The target was the GG-type lectin domain of the human cell surface hyaluronidase CEMIP2.

Target sequence: GSYTFEKDFSRGLNVRVIDQDTAKILESERFDTHEYRNESRRLQEFLRFQDPGRIVAIAVGDSAAKSLLQGTIQMIQERLGSELIQGLGYRQAWALVGVIDGGSTSCNESVRNYENHSSGGKALAQREFYTVDGQKFSVTAYSEWIEGVSLSGFRVEV

Starting minibinder: QKSLREIALILLDALKKYFPDASPEEIGDAANKVMNGTFSYDGMSPEDREKMEKALAEVEEELNQ

Here is the predicted structure of the unmutated complex.
Amino acid sequence: GSYTFEKDFSRGLNVRVIDQDTAKILESERFDTHEYRNESRRLQEFLRFQDPGRIVAIAVGDSAAKSLLQGTIQMIQERLGSELIQGLGYRQAWALVGVIDGGSTSCNESVRNYENHSSGGKALAQREFYTVDGQKFSVTAYSEWIEGVSLSGFRVEV
Amino acid sequence: QKSLREIALILLDALKKYFPDASPEEIGDAANKVMNGTFSYDGMSPEDREKMEKALAEVEEELNQ
């Protein structure tokens, strides 16, 4: 049968690229780094070619570490300033909001371990920015577990 | 319009209804696969397949209200 609910995320690393000047989402991509090494390579290339100054939000859906390659981890560390991505484990929730080439001080990120269905956990990352016209906006990424179901999502709020 | 969290809770409730003897872990695992797009009927008994089809149809109906 068909399902009418729309998913905004998939297993692996879910990514949004936001234009700081306008607060608009420029790209929405999904990379199943749990299952496929080629998806990790695709994410690495995706990040390698991002313009400096882009806002990037990332959130884990379900699990993202099994096929996550070291080159991709290093790219996330170098271009987005992640300090937590190297330790990302099976079904560990992780969320990041950072700026390409903005260094670790521009990066907000968090992790939460998967727990059994009797408890939940939410990894949330949020940062505020200003457009060129001085409009304040926020970017949020989250990854959470609810009764054994993994959810992730993003908000850009003015 | 329903949030992903609301959709997940509706799905969990439907699975509990049609699989009352399943463990919370089994229910959560099945719901997780449906939500992330990796669910498959492969390997299910005809009885379990029918129950799953009814559960998912009920979810779809509720989401269309």
């Amino acid at each position: 049968g068909s399902y009418t609910f729309e998913k905004d995320f998939s297993r692996g690393l879910n990514v949004r690229v936001i234009d700081q000047d306008t607060a608009k989402i420029l790209e929405s991509e999904r990379f199943d780094t749990h299952e496929y090494r080629n998806e990790s390579r695709r994410l690495q290339e995706f990040l390698r070619f991002q313009d400096p100054g882009r806002i990037v939000a990332i959130a884990v859906g379900d699990s993202a570490a099994k096929s996550l390659l070291q080159g991709t981890i290093q790219m996330i560390q170098e271009r987005l300033g992640s300090e937590l991505i190297q330790g990302l484990g099976y079904r560990q929730a992780w969320a990041l909001v950072g700026v390409i080439d903005g260094g670790s001080t521009s990066c907000n990120e968090s992790v939460r371990n998967y727990e059994n269905h009797s408890s939940g956990g939410k990894a949330l990352a949020q940062r505020e920015f200003y457009t060129v016209d001085g409009q304040k906006f926020s970017v949020t990424a989250y990854s959470e577990w609810i009764e054994g179901v993994s959810l992730s999502g993003f908000r850009v709020e003015v | 319009q329903k949030s992903l969290r609301e959709i997940a809770l509706i799905l969990l409730d439907a699975l509990k209804k049609y699989f009352p003897d399943a463990s919370p872990e089994e229910i959560g695992d099945a719901a997780n696969k449906v939500m992330n797009g990796t669910f498959s009927y492969d390997g299910m008994s005809p009885e379990d397949r029918e129950k799953m089809e009814k559960a998912l149809a009920e979810v779809e109906e509720e989401l269309n209200q």

Every structure and every change in binding described here was computed, and none was measured.

We began with L12Y in the binder's first helix, where leucine rested against target E147 and V149. This substitution was predicted to diminish binding severely, so the starting design remained the current lead. The model could no longer place the binder reliably, perhaps because the spot had too little room for an aromatic ring.

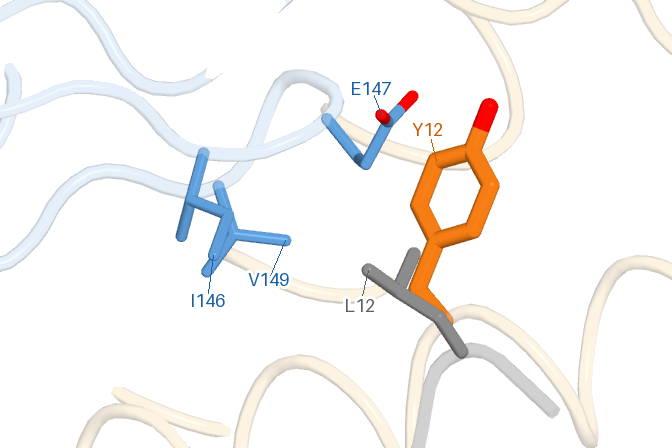
L12Y beside target I146, E147 and V149, with the old side chain in gray, the new one in orange and target residues in blue. Dashes in these pictures mark polar contacts in a single prediction; a bond that most other predictions lack is treated as absent in the text.

Next came L4Y/Y41G. Binder L4, in helix 1, lay against target F9, while Y41, in a binder loop, only grazed target Y3. The modelled interface improved slightly, and the pair was carried forward. The new Y4 contacted target K7 and F9 and hydrogen-bonded to the backbone of target E6 and D8. Binder G41 made a backbone hydrogen bond with target G1, although binder N32 lost its bond to target D62. Tyrosine plausibly suited this site by offering both a ring and a hydroxyl, but either substitution could have supplied the gain.

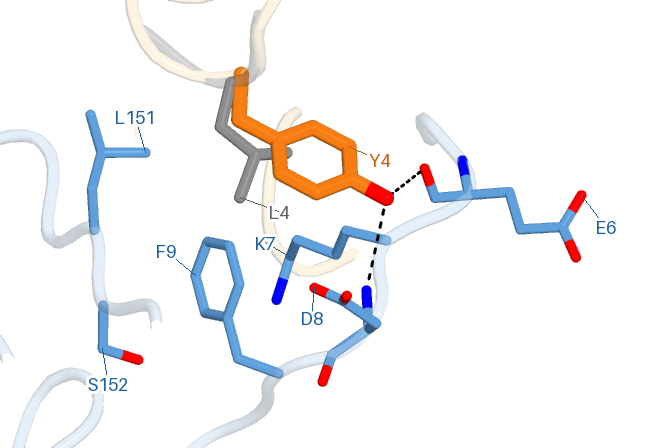
L4Y with target E6, K7, D8, F9, L151 and S152.

In helix 2, G28A replaced a glycine that brushed target H117, E147, G148 and V149. It was computed to be favorable and joined the current lead. Alanine itself made only light contact with the last three of those residues. Nearby, however, binder N32 regained its bond to target D62 and met target W145, and binder V34 gained a backbone hydrogen bond with target T4. The salt bridge from binder K16 to target E147 disappeared. Alanine favors a helix more than glycine does, so it may have helped by steadying its neighbors.

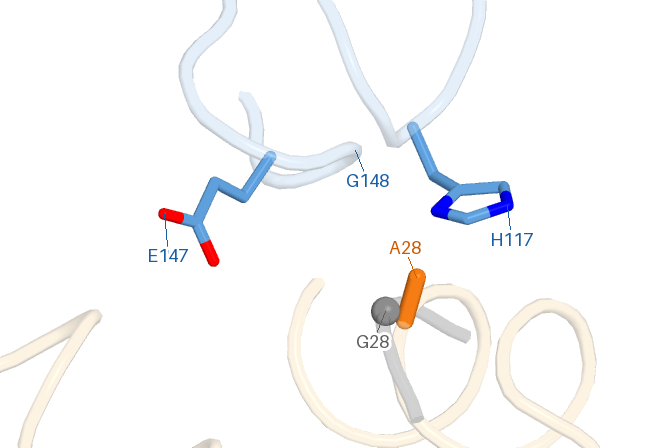
G28A near target H117, E147 and G148.

The following step was D29E/F39Y/L56A. Binder D29, in helix 2, scarcely reached target R91. The binder's loop residue F39 lay against target Y3 and shared a backbone hydrogen bond with it, and its L56, in helix 3, touched target Y3 and F5. The combination was predicted to boost binding and became the current lead. E29 now formed a salt bridge with target R91, while Y39 and A56 both contacted target Y3. Binder V34 lost its bond with target T4, and binder E60 left target F5. Glutamate's longer reach offered a reasonable explanation, though this step did not isolate it.

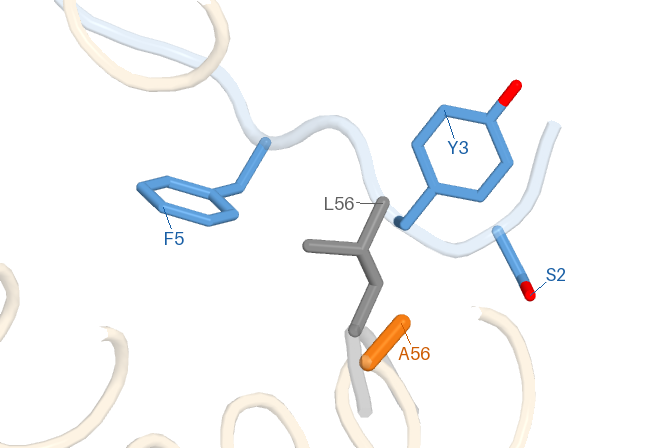
L56A alongside target S2, Y3 and F5.

Y18R altered a helix 1 residue that had no lasting contact with the target. By the model, this design was less likely to bind, and it was set aside. Arginine found no stable partner on the target either. Binder Y4 picked up contacts with target F5 and E6, and binder V59 came away from F5, but these distant shifts did not clearly explain the result.

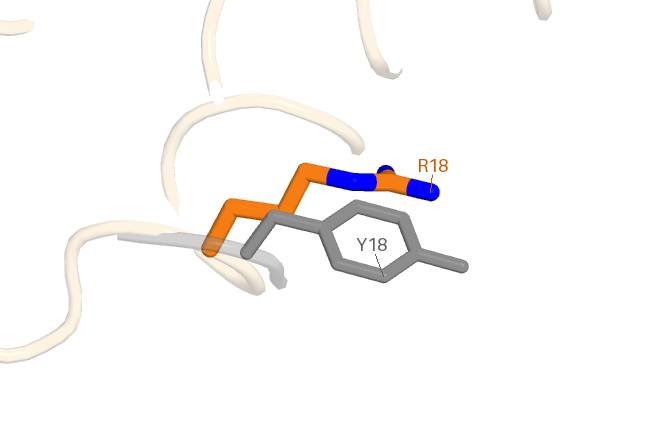
Y18R, with no target residue near enough to be drawn.

A56L then put leucine back in helix 3, where alanine had been touching target Y3. The modelled interface improved a little, making this the current lead. The restored leucine held no consistent target contact, so any benefit may have come from packing within the binder. The result also suggested that L56A had not driven the earlier gain.

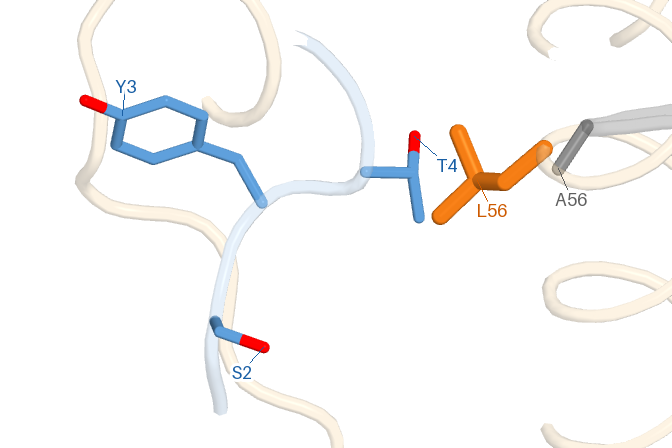
A56L with target S2, Y3 and T4.

Back in the binder's loop, Y39S replaced a tyrosine that by now had no persistent contact with the target. The substitution was computed to be highly unfavorable and was dropped. No dependable bound arrangement emerged. Direct contacts could not account for that, though the ring may have supported the loop or the binder's fold.

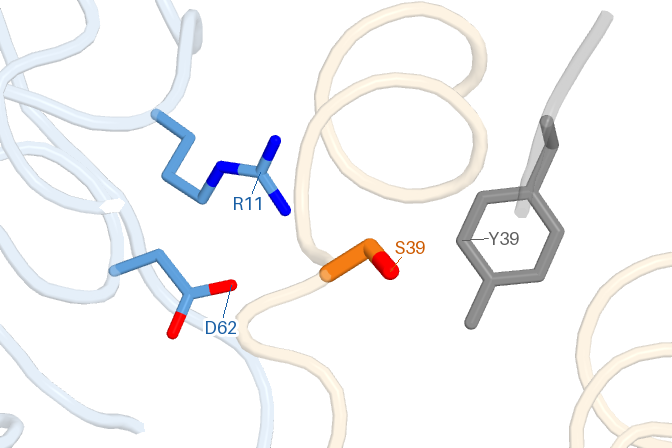
Y39S near target R11 and D62, with the old binder laid onto the new pose.

N36S/E47S/L56E spanned two helices. Binder N36, in helix 2, touched target F9, R11 and D62 and hydrogen-bonded to the backbones of target R11 and S150. Binder E47 and L56, in helix 3, had no regular target partners. The modelled interface deteriorated sharply, and the current lead stood. S36 kept only the backbone bond with R11, S47 stayed unengaged, and E56 met target S2 and T4. Other contacts formed with target G1 and Y3, while binder Y4 left target L151 and binder L12 left target E147. Serine was probably too short to do asparagine's work, although a charge at position 56 could also have hurt.

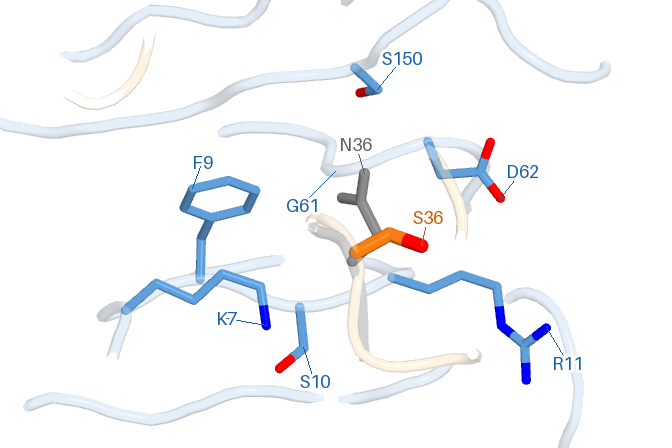
N36S among target K7, F9, S10, R11, G61, D62 and S150.

We turned to R5D/N36G/G37R. Binder R5, in helix 1, formed a salt bridge with target E144, leaned on target I146 and sat near the like charge of target K122. Binder N36 held the network just described, and its loop neighbor G37 had no firm target contact. This design was far less likely to bind, by the model, and was discarded. Its placement on the target was uncertain. Aspartate may have repelled E144, and glycine would have removed the side-chain contacts of N36, but the three effects could not be separated.

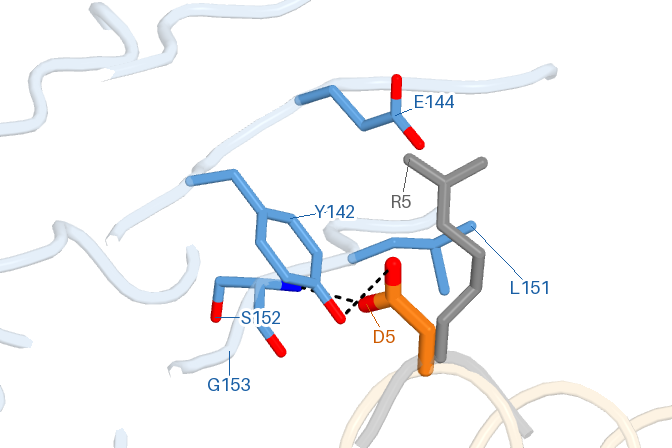
R5D near target Y142, E144, L151, S152 and G153, with the old binder superimposed on the new pose.

In I7E/L12H/G37K, only binder L12 had been consistently touching the target, at E147 and V149, whereas binder I7, in helix 1, and G37 had not. The trio was predicted to diminish binding greatly and was not kept. The model settled on no trustworthy complex. As with tyrosine earlier, a more polar ring may have fitted poorly at position 12, though the added charges might also have been responsible.

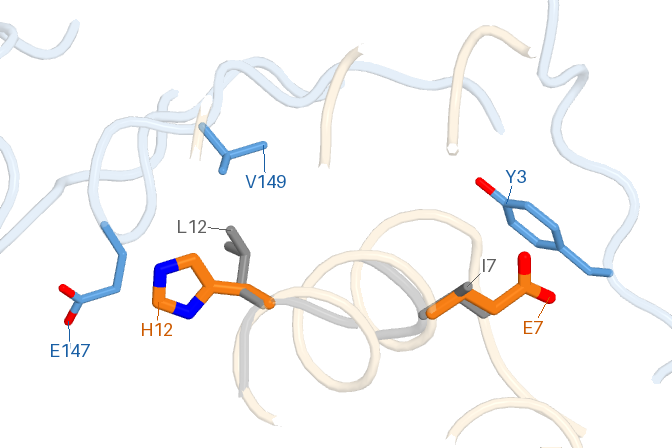
L12H and I7E with target Y3, E147 and V149, the old binder overlaid on the new pose.

Then came N32W/T38D/L63W. Binder N32 hydrogen-bonded to target D62 and the backbone of target S150 while nestling against target W145 and V149. The binder's loop residue T38 touched target R11, and its L63, in helix 3, touched target F5. The set was computed to be strongly unfavorable, leaving the current lead unchanged. The binder's position was too uncertain to read new contacts. Tryptophan probably could not reproduce asparagine's compact bonding, but the other substitutions may have contributed.

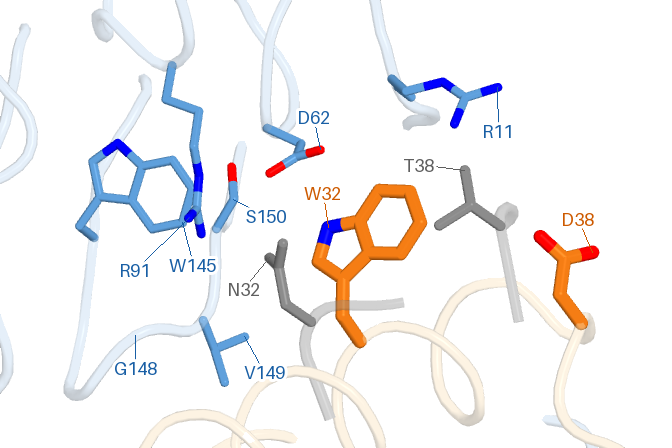
N32W and T38D amid target R11, D62, R91, W145, G148, V149 and S150.

E29Q/E60S exchanged two binder glutamates: E29, paired with target R91, and E60, in helix 3, resting on target F5. The modelled interface deteriorated, so both glutamates stayed. Q29 had no sustained target contact, while S60 touched target Y3 and bonded to the backbone of target T4. Binder R5 also lost its salt bridge with target E144, and binder M35 left target K7. The lost charge pairs likely outweighed the additions, which fitted the earlier D29E result without proving its role.

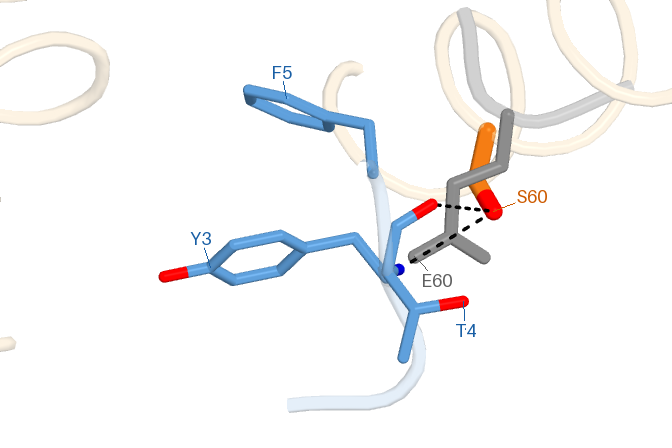
E60S beside target Y3, T4 and F5.

N32R changed only the binder asparagine that bonded to target D62 and S150 and lay against W145 and V149. By the model, it made the binder much less likely to bind, and it was rejected. No reliable docking remained. Although arginine could in principle pair with D62, this site appeared to need a short polar side chain, consistent with the tryptophan result.

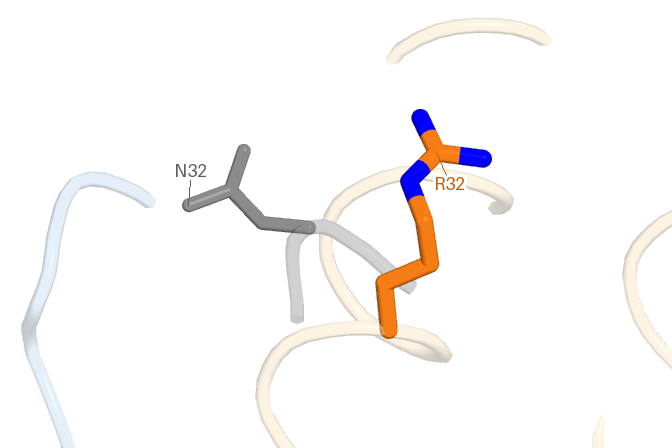
N32R, with the old binder laid onto the new pose and no target residue close enough to show.

V34D replaced a helix 2 valine that sat against target F5. It was predicted to diminish binding drastically, and valine was retained. The model found no convincing way to seat the binder, probably because burying a charge against a phenyl ring is costly.

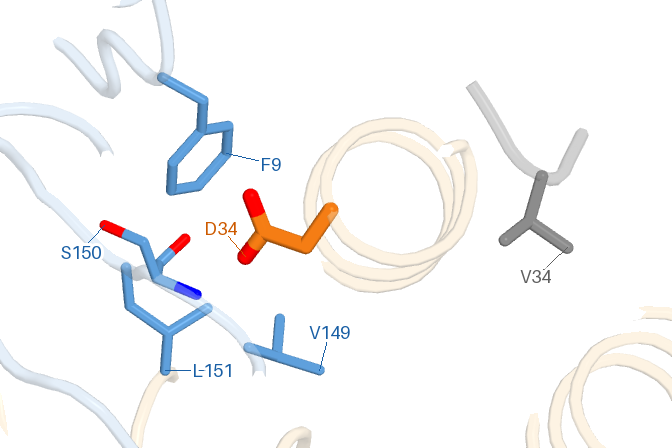
V34D near target F9, V149, S150 and L151, with the old binder superimposed on the new pose.

The best design overall was therefore the one reached with A56L. It differed from the start by L4Y/G28A/D29E/F39Y/Y41G, had a confidently modelled interface, and was predicted to be far more likely to bind.

Its sequence: QKSYREIALILLDALKKYFPDASPEEIAEAANKVMNGTYSGDGMSPEDREKMEKALAEVEEELNQ

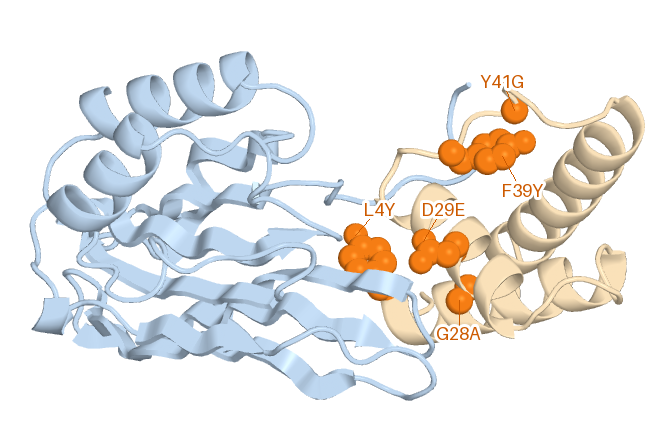
The whole final complex, with the target pale blue, the binder pale orange and side chains that differ from the start as orange spheres.

So what did this target want from a binder? In helix 2, the predictions favored compact polar side chains, with N32 bonding to target D62 and S150, and N36 engaging target F9, R11, D62 and S150. They preferred alanine to glycine at binder position 28, beside target G148. The favored design also paired binder E29 with target R91 and binder R5 with target E144, and placed a ring capable of hydrogen bonding, binder Y4, along target K7, D8 and F9, though none of these three was tested alone.

The modelled packing was mostly aliphatic. Binder L11, V34, V59 and L63 gathered around target F5, and binder L12 and M35 covered target V149. The predictions argued against a bulky ring at binder position 12, a large side chain at 32 and a negative charge at 34, and, less certainly, against shortening N36 or giving up the salt bridges. They also favored keeping binder Y18, Y39 and, slightly, L56, so a residue without steady target contact was not necessarily free to change.